# Side-chain replacements in an antibody Fv against an acyl carrier protein

The target is an acyl carrier protein from Bacteroidales: IFTMEINEFIEKFAEVVEVEDASALNADTKFRDLDEWSSLAGLSVITMFDEDFNVELTVAEFRQAVTVGDLYNMLEK

The starting Fv, numbered sequentially along each chain, is: VH: QVQLQQSRAELARPGASVKMSCKASGYTFTLNLLQWVKQRPGQALEWIGYIYSRKDEIKNNQKFKDKATLTADKSSSTAYMQLSSLTSDDSAVYYCARDKGALDYWGQGTTLTVSS VL: DIVLTQSPAILSVTPGDSVSLSCRASQSVIAIFHWYQQRSHESPRLLITYVSTLASGIPSRFSGNGSGTDFTLNINSVETEDFGMYFCQQDNFEYFTFGGGTKLEIK

The two are predicted to dock like this:
Amino acid sequence: IFTMEINEFIEKFAEVVEVEDASALNADTKFRDLDEWSSLAGLSVITMFDEDFNVELTVAEFRQAVTVGDLYNMLEK
Amino acid sequence: QVQLQQSRAELARPGASVKMSCKASGYTFTLNLLQWVKQRPGQALEWIGYIYSRKDEIKNNQKFKDKATLTADKSSSTAYMQLSSLTSDDSAVYYCARDKGALDYWGQGTTLTVSS
Amino acid sequence: DIVLTQSPAILSVTPGDSVSLSCRASQSVIAIFHWYQQRSHESPRLLITYVSTLASGIPSRFSGNGSGTDFTLNINSVETEDFGMYFCQQDNFEYFTFGGGTKLEIK
Repeated sequence: IFTMEINEFIEKFAEVVEVEDASALNADTKFRDLDEWSSLAGLSVITMFDEDFNVELTVAEFRQAVTVGDLYNMLEK
Repeated sequence: QVQLQQSRAELARPGASVKMSCKASGYTFTLNLLQWVKQRPGQALEWIGYIYSRKDEIKNNQKFKDKATLTADKSSSTAYMQLSSLTSDDSAVYYCARDKGALDYWGQGTTLTVSS
Repeated sequence: DIVLTQSPAILSVTPGDSVSLSCRASQSVIAIFHWYQQRSHESPRLLITYVSTLASGIPSRFSGNGSGTDFTLNINSVETEDFGMYFCQQDNFEYFTFGGGTKLEIK
């Protein structure tokens, strides 16, 4: 059972990456294709997992994640 | 199409300063980091630093913190790098590159020659 | 301070050969790790992101793998356009470093 709904995760993800139009994001969004994506955004996502969710997002997991939904599912590891 | 157009080659004397530019087009300049990289002839690439113009954030490689000053003009989508107190070790090609997780588009490079 | 050591420094091959270029990190790397190609008199070009993902427009004869300290760029059936320098790069959340490069040249 998740403590967080996917829509809440998407909202937090959009805040961390600083997406201009968060309403366009969904679980199928390929996050590296976002106009706002950068190496700083990647660091911010990994930091968000550690600091906000107490989850260590491993390099292998980050590399294999393609969509925002993939990242969300990694909260349960 | 994404382009990064860099300013012309520079010839300078030791002790002088130069300021080079990198004009971005084909994407929204403020949404991505703009990285600067040095390459001496026949040598590897060295990271200088980046500017994130959306938040006016700058990060420098400690090696270059007193050498390179990074700025940007959001209205013209142009990044600048000023190199100060030039020595022959500063002779190199300097690249700007867009950072979208990796350096996916590179400028053509600006060659700096420092000669006495 | 993460140092990336590329080997060999020079790799001489005939078009059609398949090759592997090595990049070794001095400490375990979190695999924010990329490969770039630089042909003579050109700017670097992104080849591989995050160890193994091809960049846009890169032919499938290129591939990457690795973890920890050992990373490999593979070129299956080298073409004449592939000759040039290859650099690896890491990002450890504090700084970027690049490898010293491998020159791929015609035998």

All structures here are computer models, and all outcomes are predictions from scoring those models, with nothing measured.

## CDR-H3 and the edges of the interface

The first step, VH p.Gly101Leu, comes out far behind the starting design in the prediction. VH Gly101, in CDR-H3, lies just within reach of the target's Trp37, Ser38 and Ser39. With leucine there, the model cannot place the complex reliably. A likely reading is that the loop needs glycine's small size or backbone freedom at this spot.

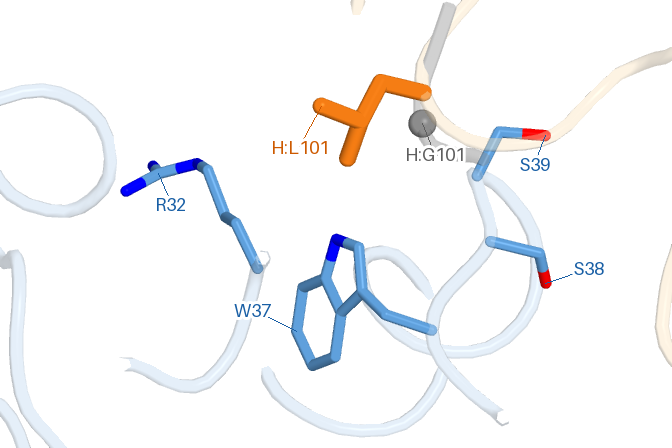
VH p.Gly101Leu beside target Arg32, Trp37, Ser38 and Ser39, with the old side chain in gray, the new one in orange and the target's residues in blue. Only one of the repeated predictions is pictured each time, with dashes for its possible hydrogen bonds; some don't hold up in repeat predictions, and the text doesn't count them.

VL p.Ser52Ala, in CDR-L2, leaves the ranking essentially unchanged. Neither serine nor alanine keeps up a contact with the target here, and the loss of packing between VH Leu31 and target Asp35 has no evident cost. The serine stays.

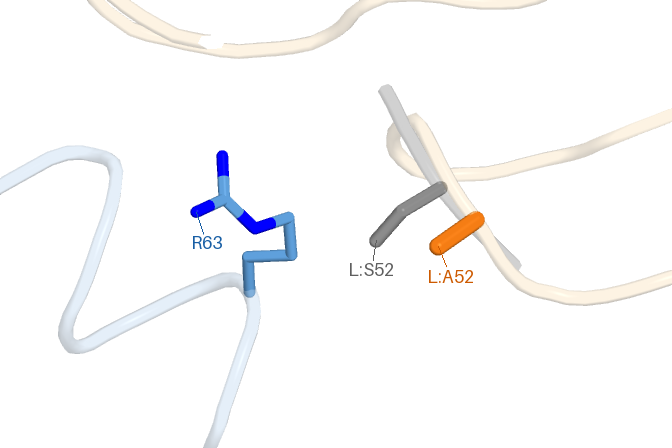
VL p.Ser52Ala, shown with target Arg63.

With VH p.Leu31Lys, in CDR-H1, the prediction is again level. The leucine rests against target Asp35 and Glu36, while lysine forms salt bridges with both and with Glu20. Meanwhile, VH Lys100 loses its hydrogen bond to the backbone of target Arg32. The charges match well, but salt bridges near solvent often only repay the cost of shedding water, which may be the case here. Leucine is retained.

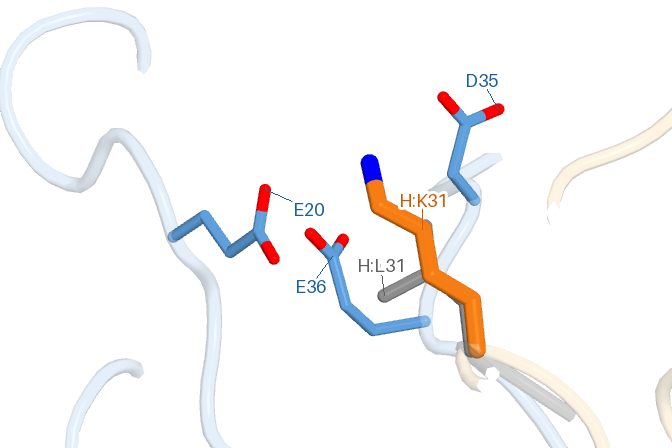
VH p.Leu31Lys with target Glu20, Asp35 and Glu36.

## The VL loops and the helical surface

VL p.Tyr50Trp ranks lower than the best design so far, which is still the starting one. This CDR-L2 tyrosine lies against target Arg32 and Arg63, whereas the tryptophan version yields no dependable pose. Either ring can in principle stack with arginine, so the larger indole may simply be hard to fit.

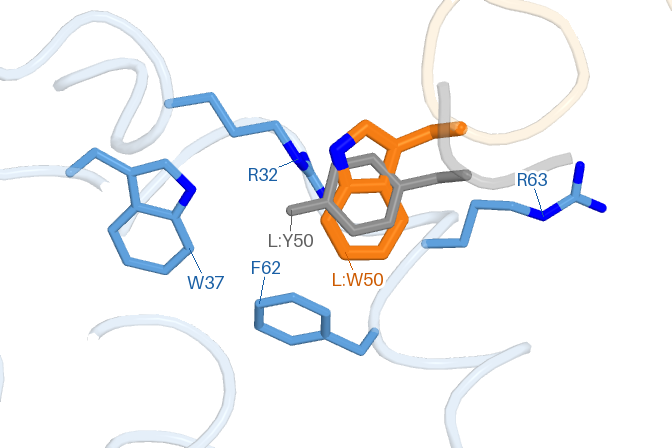
VL p.Tyr50Trp among target Arg32, Trp37, Phe62 and Arg63.

VL p.Ile30Asn, in CDR-L1, brings a large predicted gain and becomes the best design so far. Both isoleucine and asparagine pack against Val59 on a target helix, so the contacts do not account for the difference. An effect on the loop's own shape is possible but unproven. The following steps build on VL Asn30.

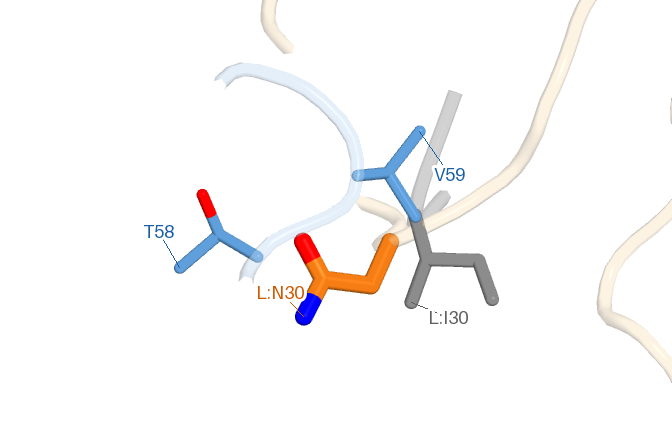
VL p.Ile30Asn next to target Thr58 and Val59.

After VL p.Phe93Gly, the modelled interaction gets much weaker. The CDR-L3 phenylalanine covers target Gly42, Leu43, Ile46 and Val59, a nonpolar patch on the helices, while glycine only grazes Leu43. Removing the ring probably leaves that patch uncovered, and it may also loosen the loop.

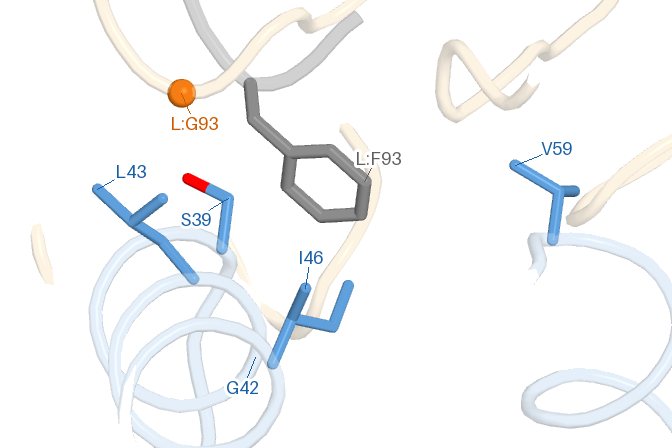
VL p.Phe93Gly with target Ser39, Gly42, Leu43, Ile46 and Val59.

## Side-chain shape in CDR-H2, CDR-L1 and CDR-L2

VH p.Tyr52Thr is inferior by the score. The CDR-H2 tyrosine both hydrogen-bonds to target Glu18 and packs against Leu40. Threonine also has a hydroxyl, but it seems too short to reach Glu18 and hardly meets Leu40. Other contacts go too: the hydrogen bonds from VH Asn32 and VH Lys100 to the target backbone at Trp37 and Arg32, respectively, and the packing of VL Phe93 on target Gly42.

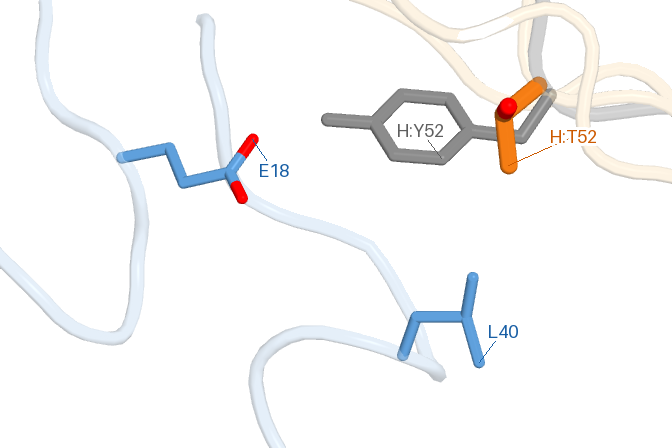
VH p.Tyr52Thr with target Glu18 and Leu40.

VL p.Ile32Leu, in CDR-L1, gives a predicted loss. Isoleucine packs against target Phe62, and leucine keeps that contact while adding Val59, so the contacts alone would not suggest a setback. Perhaps isoleucine's branch near the backbone suits the loop better.

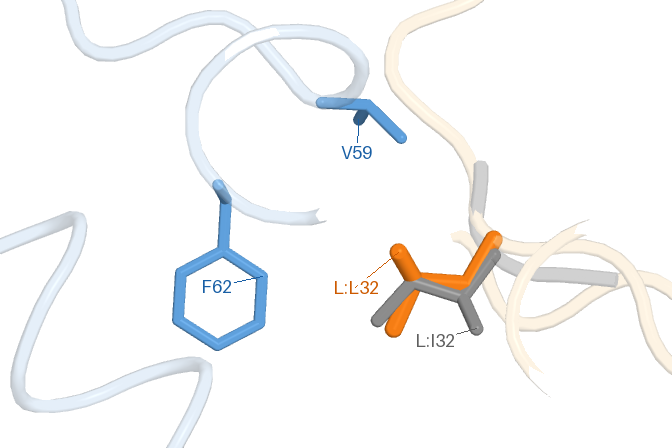
VL p.Ile32Leu beside target Val59 and Phe62.

VL p.Tyr50Gly ranks about even with the best design so far and is not carried forward. In this background the tyrosine hydrogen-bonds to target Arg32 and packs against both Arg32 and Arg63. Glycine keeps only a faint touch on Arg63, and VL Phe93 slips off target Gly42. Together with the tryptophan result, this suggests that the tyrosine adds little on balance, at a position that tolerates less bulk more readily than more.

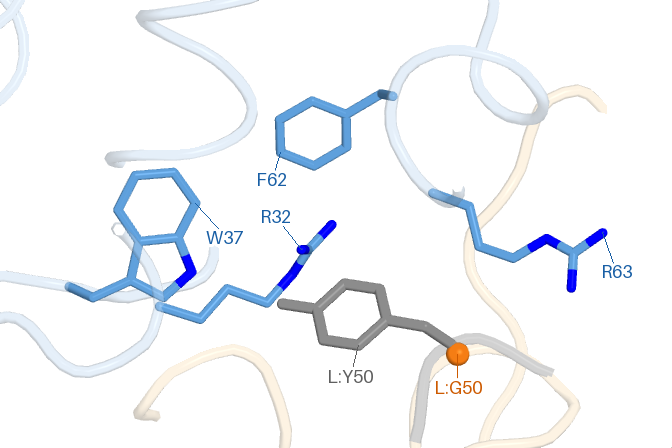
VL p.Tyr50Gly among target Arg32, Trp37, Phe62 and Arg63.

With VL p.Asn30Ser, the design falls far behind in the prediction. Serine packs against target Val59, as asparagine does and isoleucine did, so the contacts again offer no explanation. Being small and polar is evidently not enough, and the preference may be for asparagine's particular length or amide group.

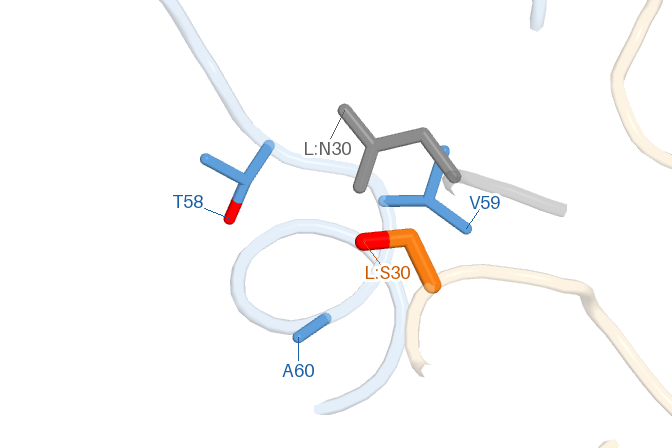
VL p.Asn30Ser near target Thr58, Val59 and Ala60.

## The VH loops and the acidic loops of the target

VH p.Leu33Ile, in CDR-H1, produces a large predicted loss. Both isomers pack against target Ser38 and Leu40, but their neighbors shift. VH Tyr52 loses its hydrogen bond to target Glu18 and its packing on Leu40, which VH Tyr50 now touches. VH Leu31 moves from target Asp35 to Glu20. The different branching plausibly disturbs how the surrounding side chains fit together.

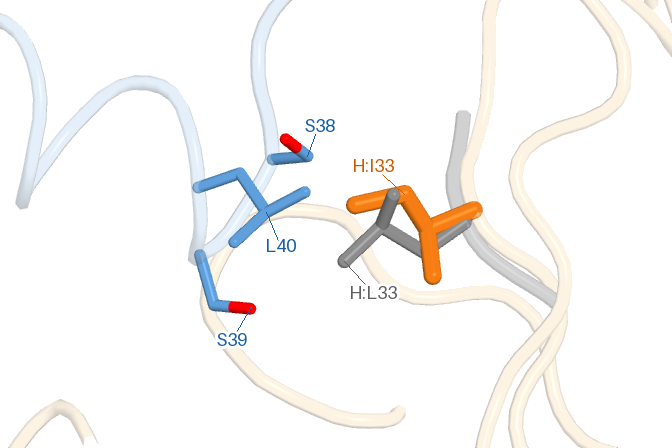
VH p.Leu33Ile with target Ser38, Ser39 and Leu40.

VH p.Lys55Met ranks much lower. The CDR-H2 lysine lies along target Glu18 and forms a salt bridge with it. Methionine is similarly long but uncharged, and it only brushes the glutamate. A new contact between VH Leu31 and target Glu20 does not compensate. The positive charge therefore looks important here, although adding one at VH position 31 brought no benefit.

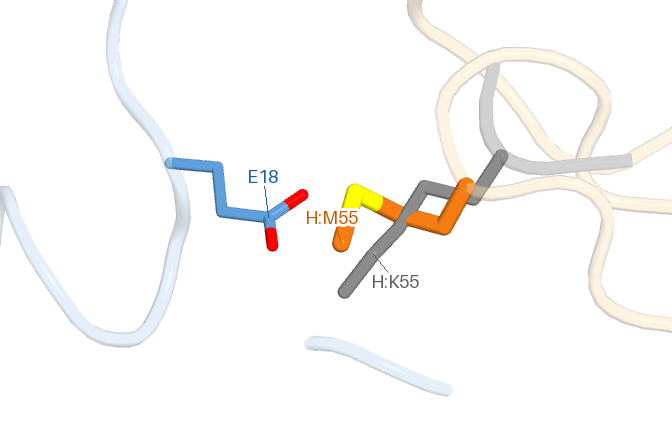
VH p.Lys55Met facing target Glu18.

VH p.Lys100Ala makes the modelled interaction far weaker. This CDR-H3 lysine hydrogen-bonds to the target backbone at Arg32, Asp33 and Leu34, where a helix gives way to a loop. With alanine, the model finds no reliable arrangement of the complex. An ammonium group suits a cluster of backbone carbonyls, so the lysine probably acts as an anchor that a methyl group cannot replace.

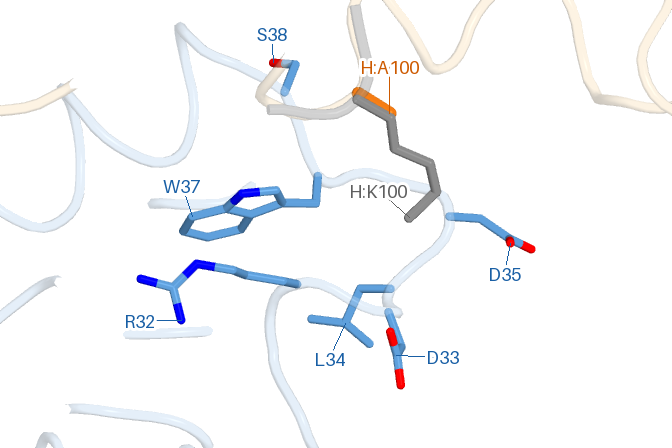
VH p.Lys100Ala along the target stretch of Arg32, Asp33, Leu34, Asp35, Trp37 and Ser38.

VH p.Gly101Ser is far inferior by the score. Where glycine lightly touches target Trp37, Ser38 and Ser39, serine lightly touches Arg32 and Trp37. VH Lys100 gains hydrogen bonds to the target backbone at Trp37 and Ser39, and VH Tyr50 meets target Leu40. CDR-H1, however, loses the contacts of VH Leu31, Asn32 and Leu33 with target Glu36, Asp35 and Ser38, respectively. Since both serine and leucine fare badly, even a small side chain here appears to disturb the fit.

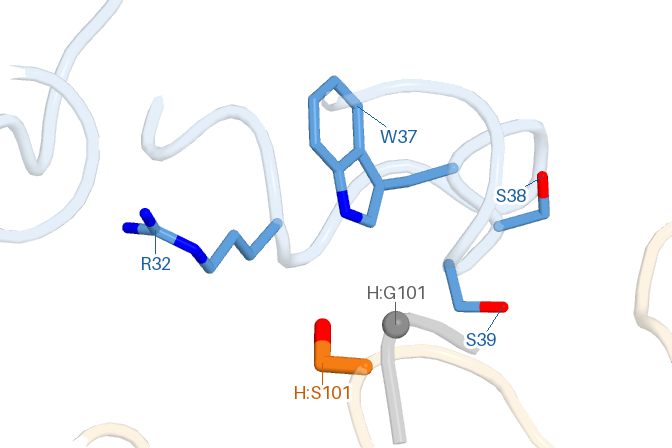
VH p.Gly101Ser beside target Arg32, Trp37, Ser38 and Ser39.

## CDR-L3 and the helix around target Leu43

VL p.Asp91Phe comes out ahead in the prediction and is carried forward alongside VL Asn30. The aspartate scarcely reaches target Ser39, whereas phenylalanine packs against Ser39, Leu40 and Leu43. Trading a charged group for a ring next to two leucines probably improves nonpolar burial.

The pose adjusts as well. VL Asn30 moves from target Val59 to Ile46, and VL Ala31 settles against target Val59 and Phe62. VH Tyr52 stops packing on target Leu40, and VL Val51 leaves target Arg63.

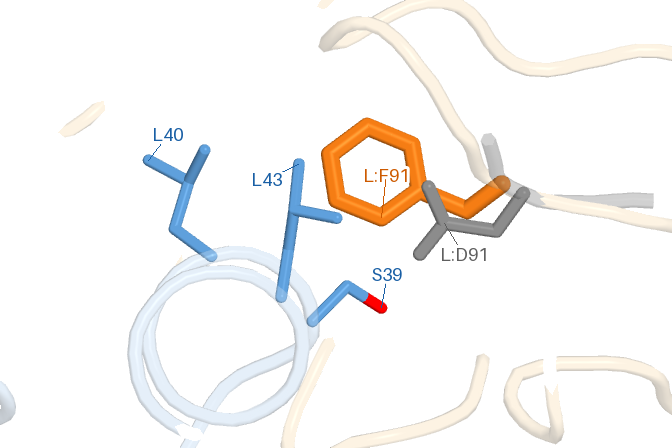
VL p.Asp91Phe with target Ser39, Leu40 and Leu43, the old binder laid onto the new pose.

Next door, VL p.Asn92Ser makes no appreciable difference to the prediction. Asparagine has only a marginal contact with target Leu43, and serine has no consistent contact at all. The position seems to contribute little directly, and the asparagine remains.

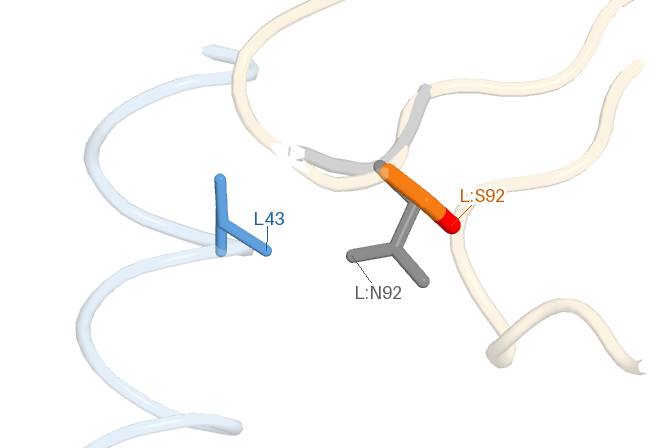
VL p.Asn92Ser near target Leu43.

## Polar contacts in CDR-H1 and CDR-L2

VH p.Asn32Tyr ranks far below the best design so far. The CDR-H1 asparagine hydrogen-bonds to the target backbone at Asp35 and Trp37. Tyrosine packs against Asp35 and hydrogen-bonds to it, but those backbone bonds are gone, and VH Leu31 loses target Glu36. A compact amide can both donate and accept hydrogen bonds close to a loop, which the long aromatic side chain apparently cannot mimic.

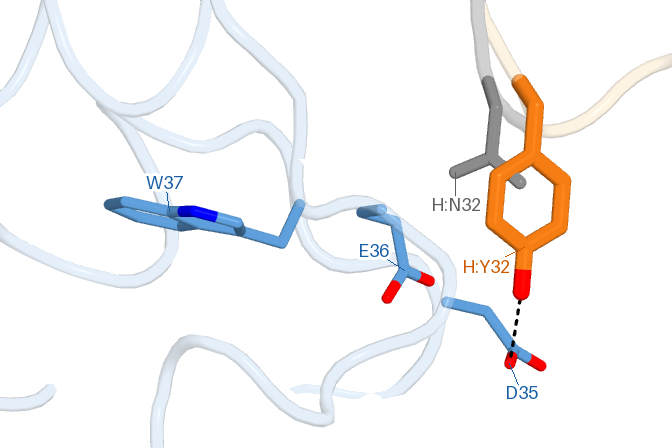
VH p.Asn32Tyr with target Asp35, Glu36 and Trp37.

VL p.Ser52Ala, now made in the design carrying VL Asn30 and Phe91, gives a predicted gain and is kept. In this background the serine packs against target Arg63 and hydrogen-bonds to it, while alanine keeps only the packing. The contacts do not show why giving up that bond helps, though it may not have repaid the cost of desolvating the hydroxyl. The same replacement was neutral when this position had no lasting target contact, so its value seems to depend on the pose.

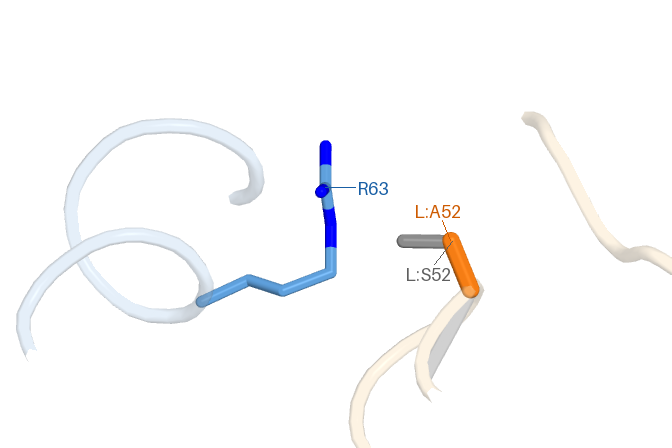
VL p.Ser52Ala against target Arg63.

## The resulting Fv and what the target favors

The best design overall combines VL p.Ile30Asn, VL p.Asp91Phe and VL p.Ser52Ala with an unchanged VH. It ranks far higher than the starting design, and its interface is modelled with confidence.

Its sequence is: VH: QVQLQQSRAELARPGASVKMSCKASGYTFTLNLLQWVKQRPGQALEWIGYIYSRKDEIKNNQKFKDKATLTADKSSSTAYMQLSSLTSDDSAVYYCARDKGALDYWGQGTTLTVSS VL: DIVLTQSPAILSVTPGDSVSLSCRASQSVNAIFHWYQQRSHESPRLLITYVATLASGIPSRFSGNGSGTDFTLNINSVETEDFGMYFCQQFNFEYFTFGGGTKLEIK

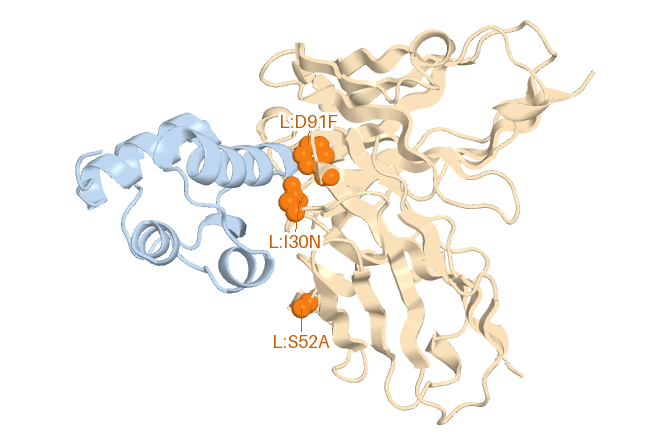
The whole final complex, with the target in pale blue, the binder in pale orange and the side chains that differ from the start as orange spheres.

Along the target stretch from Arg32 to Ser39, the predictions favor precise hydrogen bonding, much of it to the backbone. That calls for a long cationic side chain at VH Lys100, a compact amide at VH Asn32, and glycine at VH position 101, whose backbone bonds to target Ser39 in the final model. VH Asp99 also bonds to that serine but was never varied.

At target Glu18, the predictions favor the positive charge of VH Lys55 and the long reach of VH Tyr52, with the untested VH Arg54 bonding to the backbone. Nearby, VH Leu33 is preferred to its isomer against target Ser38 and Leu40.

On the helical surface, aromatic residues are favored at VL positions 91 and 93. VL Phe91 covers target Ser39, Leu40 and Leu43. VL Phe93 matters greatly when tested, though it is no longer among the final model's contacts, where VL Ile32 lies against target Gly42, Leu43 and Ile46. Around this patch, the preferences are isoleucine over leucine at VL position 32, asparagine at VL position 30 and, in the final pose, alanine at VL position 52 beside target Arg63.

The predictions argue against adding a side chain at VH Gly101, removing the charge of VH Lys55 or Lys100, shortening VH Tyr52, and enlarging VH Asn32 or VL Tyr50. They also caution against trusting a replacement because it looks conservative or adds contacts: both swaps between leucine and isoleucine rank lower, and the extra salt bridges at VH position 31 bring no predicted gain.